User: The target is a GIY-YIG domain-containing protein from Paenibacillaceae: MDSIQFHELFDDFGLVPSYDKPAVKAYCKEQRGKRGVYAMFDQNFQCLYVGCSIDLKGRLDDHLYCNKLKGHQGEVLFVGVRYVEELDVIERKYIRELNPKLNTFRYNY

The starting antibody Fv, numbered sequentially along each chain, is: VH: EVQLVESGGGLVQPGGSLRLSCAASEITISKYYMRWVRQAPGKGLEWVSDIRISGTTYYADSVKGRFSISRDNSKNTMYLQMSDLRAEDTAVYYCARSRRRGLGAMAVWGQGTTVTVSS VL: DIQMTQSPASLSASVGDRVTISCQASQDIFFMLNWYQHKPGRAPKLLIFDASILHTGVPSRFSGSGSGTHFTLTISSLQPEDIATYYCLQGANRLPTFGGGTKVEIK

Co-folded model of the target and the binder:
């Protein structure tokens, strides 16, 4: 993926290495109570997962601590978020555009 | 056209306080990273503080605990509350607004306001 | 903190010369580097974002390259209006840091 495309899609995009627990904790805390779409990327800027939530902190905690992103949490290096009201529409758009490796649905509009 | 106008600079004694304002011509500053950058006489540019789209704030170590960044979306204005001012805080202070989205590349800048801390 | 080392601190060149300015990061910042131009008495101006992308309205004689820890700003044919100090700024974490600046002068 072209490096330009990351932050053009996101309101906040940054280096959040899964192995840096303080950085992950701080980033998730930033997202408390925020509604939007998020994406996770590896060191090669490949999109691993796209999701949405009415509370981004809870969903990001779940992926990075609880469910371990189907065993891929160790690959996460970048996280981007976009704050939107239209969760389903924007999530589907980003799944189509980013072609995430771990998502099970990619074209159900 | 988007314009940023800083105000509130002036002469202040060490230990004093000032509040800088950054007024934007549009009512949308909440959609952008907003930033304060300063330049002391004879020195380079120095990052001071950010307020993120989320509302979360960050500070350079040199000002942490003394400066507070905030915004009032109804007035489309960002502020920098400076307290316990020191001689090394003497600088031109610029406010800046990011590109629409992303990592905080600062596309729009104000003209600057001068703060002088003198005993 | 990510430290940014910029070189040279200053340079003099003739109009029409090719000028190269370097910026080195203390750790991998991938593509997360921006370049700014600052003239005395004026606001800073964004030139290049994401290491290599030319900002709207910036002359095409400016270009940026690099990734990881080593980055360059190039002016292909120096013009009199390019007299300024140039700064790199890393945006890889929540604590952005400027390089020390490179002052460019005309001989």
């Amino acid at each position: 993926m072209d490096s330009i495309q990351f932050h053009e899609l996101f309101d906040d995009f940054g280096l959040v290495p899964s192995y840096d627990k303080p950085a992950v904790k701080a980033y998730c805390k930033e997202q408390r109570g925020k509604r939007g779409v998020y994406a996770m990327f590896d060191q090669n800027f490949q999109c691993l997962y796209v999701g949405c939530s009415i509370d981004l902190k809870g969903r990001l905690d779940d992926h990075l601590y609880c469910n371990k992103l189907k065993g891929h949490q160790g690959e996460v290096l970048f996280v981007g978020v976009r704050y939107v009201e239209e969760l389903d529409v924007i999530e589907r758009k980003y799944i189509r555009e980013l072609n995430p490796k771990l998502n099970t649905f990619r074209y159900n509009y | 056209e988007v314009q940023l106008v800083e105000s509130g600079g002036g002469l202040v004694q060490p230990g004093g306080s000032l509040r800088l304002s950054c007024a934007a011509s549009e009512i949308t500053i909440s959609k952008y990273y907003m930033r304060w950058v300063r330049q002391a006489p004879g020195k380079g540019l120095e990052w001071v503080s950010d307020i993120r789209i989320s509302g979360t704030t960050y500070y350079a170590d040199s000002v942490k605990g003394r400066f507070s960044i905030s915004r009032d979306n109804s007035k489309n204005t960002m502020y920098l509350q400076m307290s316990d001012l020191r001689a090394e805080d003497t600088a031109v202070y610029y406010c800046a607004r990011s590109r629409r989205r992303g990592l905080g590349a600062m596309a729009v800048w104000g003209q600057g306001t001068t703060v002088t801390v003198s005993s | 903190d990510i430290q940014m080392t910029q070189s040279p601190a200053s340079l003099s060149a003739s109009v029409g010369d090719r000028v190269t300015i370097s910026c080195q990061a203390s750790q991998d910042i991938f593509f997360m580097l921006n370049w700014y131009q600052h003239k005395p008495g004026r606001a800073p101006k964004l030139l290049i974002f994401d290491a290599s992308i030319l900002h709207t309205g910036v002359p095409s004689r400016f270009s940026g390259s690099g990734s990881g820890t080593h980055f360059t700003l190039t002016i292909s044919s120096l013009q009199p209006e390019d007299i300024a100090t140039y700064y790199c700024l890393q945006g890889a974490n929540r604590l952005p840091t400027f390089g020390g600046g490179t002052k460019v002068e005309i001989k």

Expert: Every structure and outcome here is a model's prediction, not a laboratory measurement.

User: Should I expect heavy-chain Arg101 to Tyr with light-chain Phe30 to His to change binding?

Expert: Yes, predicted binding is far worse. Arg101 in CDR-H3 forms a salt bridge with target Asp11, and Phe30 in CDR-L1 rests on target Leu15, Leu77 and Phe78. The variant has no reliable pose, so neither substitution can be singled out. The starting design remains the current lead.

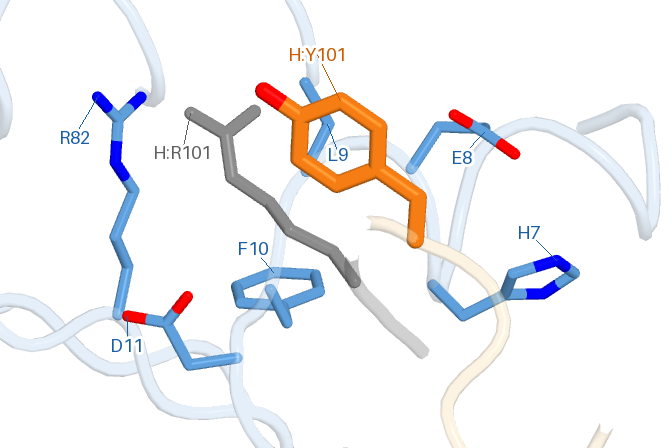
Heavy-chain Arg101 to Tyr overlaid on the earlier pose near target Glu8, Asp11 and Arg82, with the old side chain gray, the new orange and the target blue. Each close-up shows one of several predicted models, with close polar atoms joined by dashes; the text follows the consensus of the predictions, so the two can differ.

User: Is binding gained or reduced with heavy-chain Tyr58 to His and light-chain Met32 to Phe?

Expert: Gained, in the prediction, and both carry forward. His58 in CDR-H2 keeps tyrosine's hydrogen bond to target Glu30. Phe32, like methionine, lies against target Phe13 and Phe78. A rigid ring may fit those aromatic neighbours better, though the two effects aren't separated.

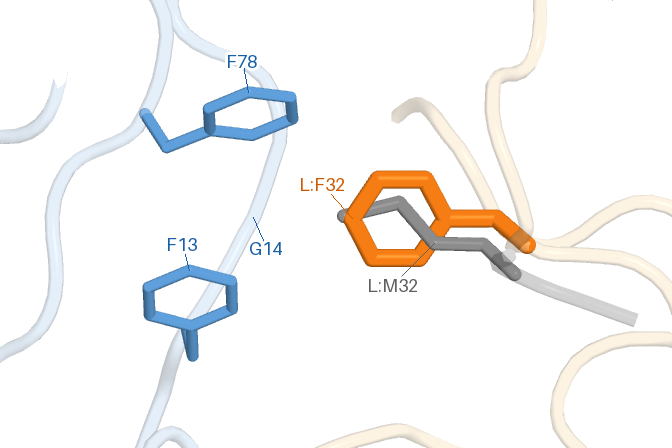
Light-chain Met32 to Phe beside target Phe13 and Phe78.

User: How does the variant with heavy-chain Arg52 to Lys and Leu103 to Lys stack up against the current lead?

Expert: Behind it in predicted binding. Lys52 keeps the salt bridge to target Asp12 and adds one to Glu30. But Lys103 only grazes target His7 and Phe13, where leucine packs, and light-chain Arg94 loses target Asp12 and Tyr27. Those losses may outweigh the added charge pair.

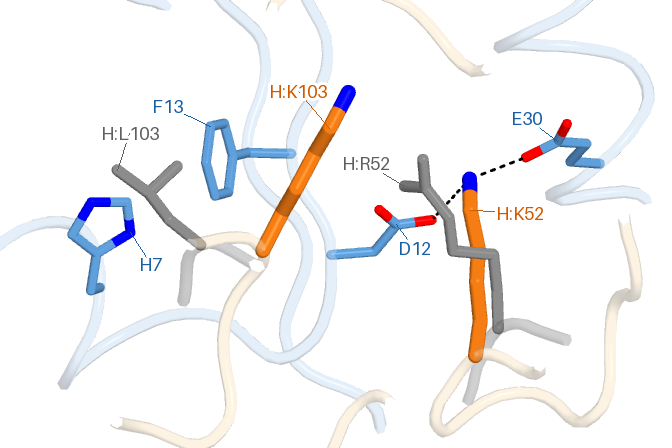
Heavy-chain Leu103 to Lys and Arg52 to Lys near target His7, Asp12, Phe13 and Glu30.

User: Would light-chain Phe31 to Ile and Gly91 to Asn leave binding intact?

Expert: They are predicted to improve it, and both join the current lead. Ile31 takes over phenylalanine's contact with target Phe45, while Asn91 brushes target Phe13, where glycine has no steady contact. These small differences explain little, but new side-chain hydrogen bonds from heavy-chain Ser54 and Thr56 to target Lys34 may help.

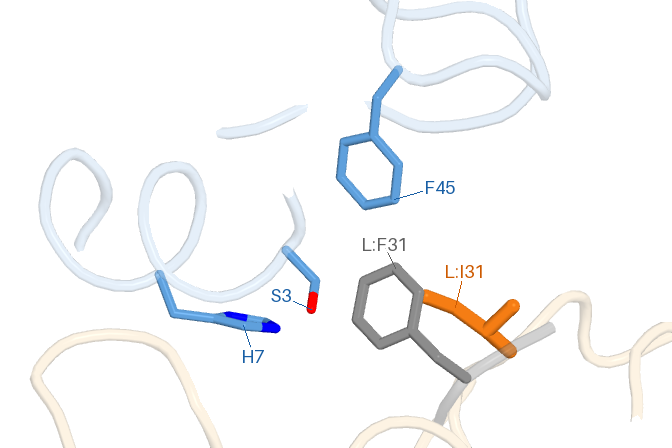
Light-chain Phe31 to Ile near target Ser3, His7 and Phe45.

User: Does binding rise or fall with heavy-chain Arg101 to Phe and light-chain Asp50 to Ser?

Expert: Computed binding falls sharply. Phe101 trades the salt bridge to target Asp11 for packing on His7 and Glu8. In CDR-L2, Ser50 keeps aspartate's hydrogen bond to target His7 but loses Ser3. The side-chain bonds to target Lys34 also go, so the cost may be spread across both chains.

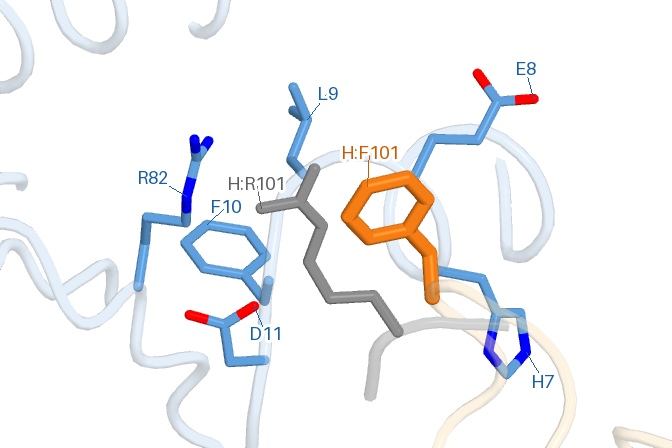
Heavy-chain Arg101 to Phe near target His7, Glu8 and Asp11.

User: How does a variant with heavy-chain Arg52 to Leu, heavy-chain Arg101 to Leu and light-chain Arg94 to His compare?

Expert: Far behind on predicted binding. The arginines pair with target Asp12, Asp11 and Glu30, respectively. With all three gone, the antibody sits differently: Leu52 meets target Tyr19 and Asp20, Leu101 meets Ala26 and Tyr27, and His94 hardly reaches Tyr19. Together, those charges probably help orient it.

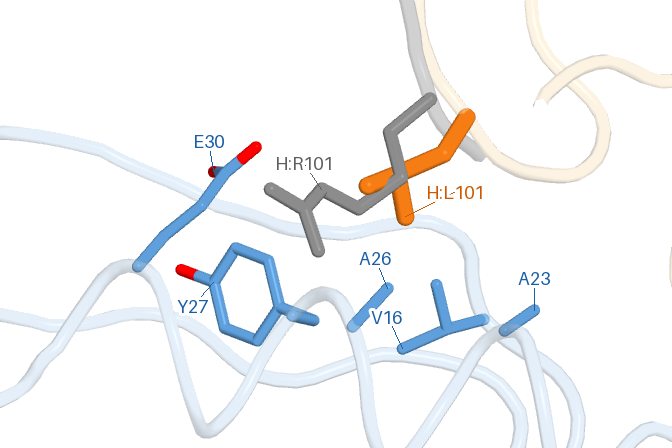
Heavy-chain Arg101 to Leu near target Ala26 and Tyr27, with the old binder overlaid on the new pose.

User: Should I expect a change from light-chain Phe30 to Trp and Asp50 to Glu?

Expert: Yes, a large predicted drop. Trp30 keeps target Leu77 and Phe78 but swaps Gln43 and Phe45 for Leu15. Glu50 holds target His7 and loses Ser3. The larger side chains may shift the fit, since the heavy-chain bonds to target Lys34 also disappear.

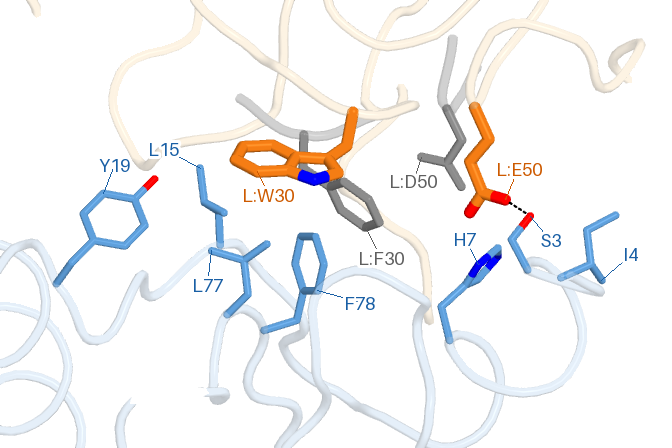
Light-chain Phe30 to Trp and Asp50 to Glu near target Ser3, His7, Leu15, Leu77 and Phe78.

User: Is binding gained or reduced with heavy-chain Tyr33 to Pro and Arg52 to Trp?

Expert: Greatly reduced, by prediction. Both original residues hold target Asp12, Tyr33 through a hydrogen bond from CDR-H1 and Arg52 through a salt bridge. No dependable pose emerges. Proline cannot donate a hydrogen bond and tryptophan has no charge, which may leave that aspartate poorly partnered.

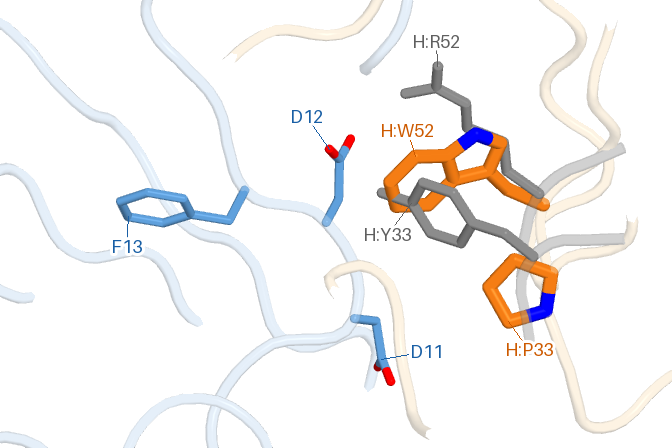
Heavy-chain Arg52 to Trp and Tyr33 to Pro near target Asp11, Asp12 and Phe13.

User: Where do heavy-chain Leu103 to Asn and light-chain Phe30 to Ala stand against the current lead?

Expert: Roughly level in predicted binding, and neither is kept. Asn103 touches target His7 as leucine does. Ala30 gives up most of phenylalanine's packing on target Gln43, Phe45, Leu77 and Phe78. Perhaps in compensation, light-chain Phe32 reaches target Phe6 and Phe45, and light-chain Ala92 forms a backbone hydrogen bond with target Leu15.

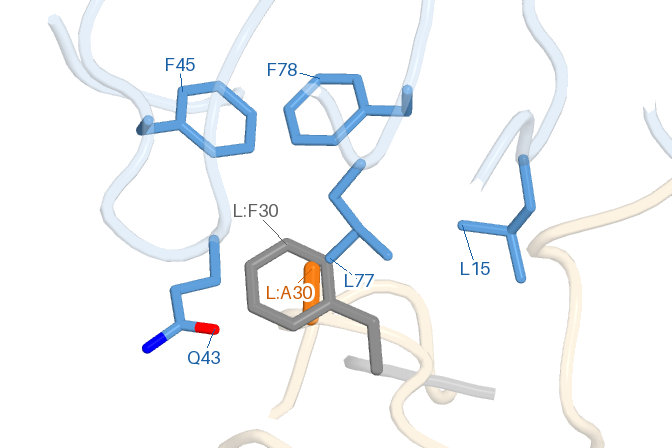
Light-chain Phe30 to Ala near target Gln43, Phe45, Leu77 and Phe78.

User: Would heavy-chain Arg101 to Val, heavy-chain Leu103 to His and light-chain Phe49 to Trp change binding?

Expert: For the better, the model predicts, and all three carry forward. Val101 gives up the salt bridge to target Asp11, leaves the like-charged Arg82, and packs on helical Ile4, His7 and Glu8. Where leucine only touches target His7, His103 hydrogen-bonds to the backbone of His7 and Phe10 and packs on Asp11 and Phe13. Its polar ring plausibly suits those backbone groups. Framework Trp49 makes glancing contact with the helix, where phenylalanine has no steady contact.

Light-chain Ala92 also gains the backbone bond to target Leu15, while heavy-chain Arg52 loses its bridge to target Asp12. Neither lost salt bridge seems essential here, though no single substitution can be credited.

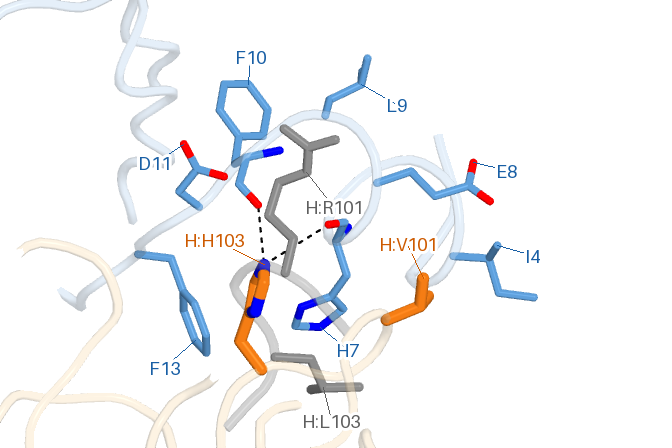
Heavy-chain Leu103 to His and Arg101 to Val near target Ile4, His7, Glu8, Phe10 and Phe13.

User: Does binding rise or fall with light-chain Phe32 to Leu and Ile53 to Ala?

Expert: It falls steeply in the prediction. Phe32 contacts target Phe6, Phe13 and Phe78, whereas Leu32 keeps only Phe13. Ala53 loses just a faint touch on target Ser3, so poorer filling of the aromatic cluster is the likelier cause.

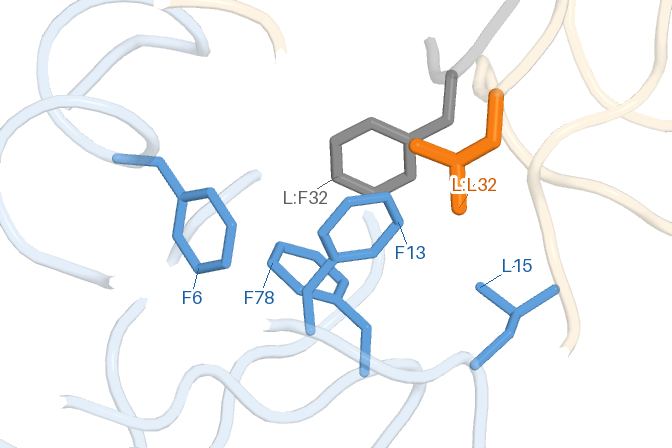
Light-chain Phe32 to Leu among target Phe6, Phe13 and Phe78.

User: How does the variant with heavy-chain Tyr33 to Met and light-chain Arg94 to Leu stack up?

Expert: Far behind in computed binding, with no trustworthy pose. Tyr33 hydrogen-bonds to target Asp12, and Arg94 in CDR-L3 pairs with target Glu30. Nonpolar replacements can do neither, which probably deprives both acids of useful partners.

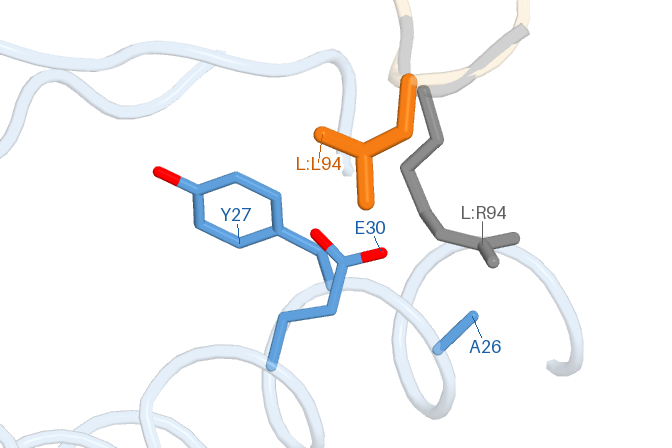
Light-chain Arg94 to Leu overlaid on the earlier pose near target Ala26, Tyr27 and Glu30.

User: Should heavy-chain Ser54 to Arg and Gly102 to Ile leave binding intact?

Expert: No, predicted binding is much worse. Ser54 hydrogen-bonds to target Lys34 and packs on Tyr83. Arg54 instead lies by target Asp11 and Arg82, whose positive charge may repel it. Ile102 presses on target His7, which glycine only skims, and heavy-chain His103 loses a backbone bond there, suggesting crowding.

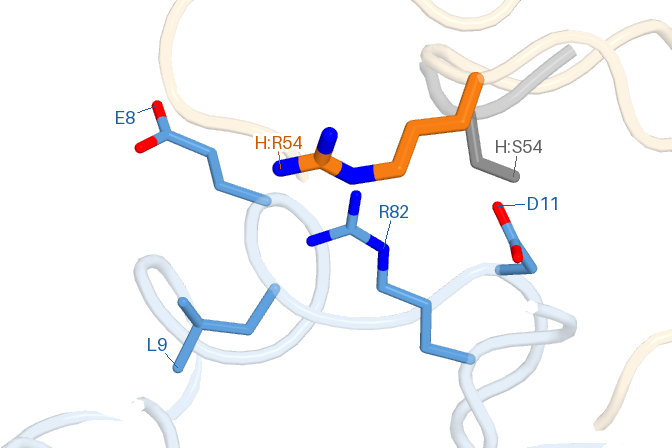
Heavy-chain Ser54 to Arg near target Asp11 and Arg82, with the old binder overlaid on the new pose.

User: Is binding gained or reduced with heavy-chain Ser54 to Leu, heavy-chain His58 to Asn and light-chain Trp49 to Ala?

Expert: Strongly reduced, as modelled. Leu54 still touches target Lys34 and Tyr83 but cannot make serine's hydrogen bond. Asn58 loses target Glu30, Ala49 loses its slight helix contact, and heavy-chain His103 loses its bonds to target His7. These losses probably add up.

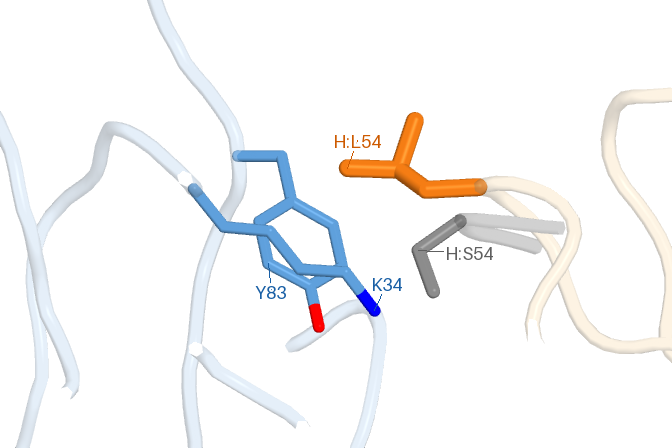
Heavy-chain Ser54 to Leu beside target Lys34 and Tyr83.

User: How do light-chain Phe32 to Met and Ala92 to Val compare with the current lead?

Expert: Far behind it in predicted binding. Met32 keeps target Phe13 but loses Phe6 and Phe78, as leucine does. Val92 still touches target Leu15 but lacks alanine's backbone bond, perhaps because its branched side chain holds the backbones apart.

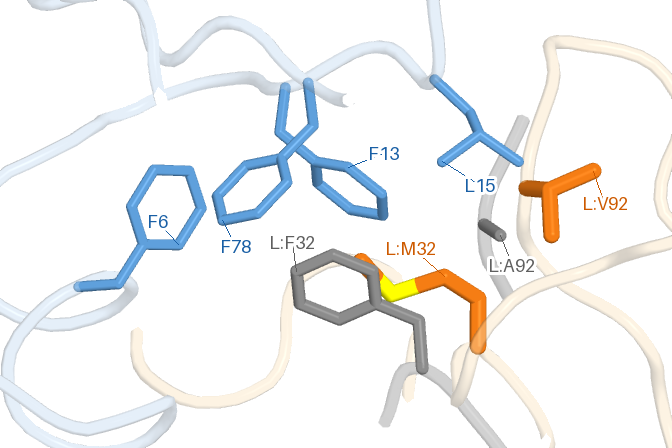
Light-chain Phe32 to Met and Ala92 to Val near target Phe6, Phe13, Leu15 and Phe78.

User: Which design is best overall?

Expert: The one with heavy-chain His58, Val101 and His103 and light-chain Ile31, Phe32, Trp49 and Asn91. It has a confidently modelled interface and is predicted to bind far better than the start: VH: EVQLVESGGGLVQPGGSLRLSCAASEITISKYYMRWVRQAPGKGLEWVSDIRISGTTHYADSVKGRFSISRDNSKNTMYLQMSDLRAEDTAVYYCARSRRVGHGAMAVWGQGTTVTVSS VL: DIQMTQSPASLSASVGDRVTISCQASQDIFIFLNWYQHKPGRAPKLLIWDASILHTGVPSRFSGSGSGTHFTLTISSLQPEDIATYYCLQNANRLPTFGGGTKVEIK

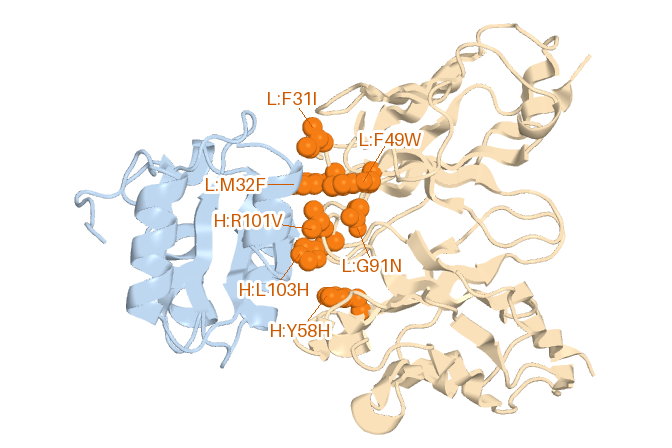
The final complex, with the target pale blue, the binder pale orange and changed side chains as orange spheres.

User: What does this target want from a binder?

Expert: The predictions favor an aromatic ring at light-chain 32 against target Phe6, Phe13 and Phe78, and a small residue at light-chain 92 beside the target's Leu15 backbone. Along the target's first helix, they favor heavy-chain Val101 and His103 together, with light-chain Asp50 bonding to target Ser3 and His7. Light-chain Phe30 covers target Leu77 and Phe78, though alanine is tolerated in one pairing.

They also favor polar partners for the target's charges: heavy-chain Tyr33 for Asp12, heavy-chain His58 and light-chain Arg94 for Glu30, and heavy-chain Ser54 and Thr56 for Lys34.

They disfavor stripping those partners, adding bulk at heavy-chain 54 or 102, aromatic rings at heavy-chain 101, and leucine or methionine at light-chain 32. Every variant combines substitutions, so each single-position preference remains an inference.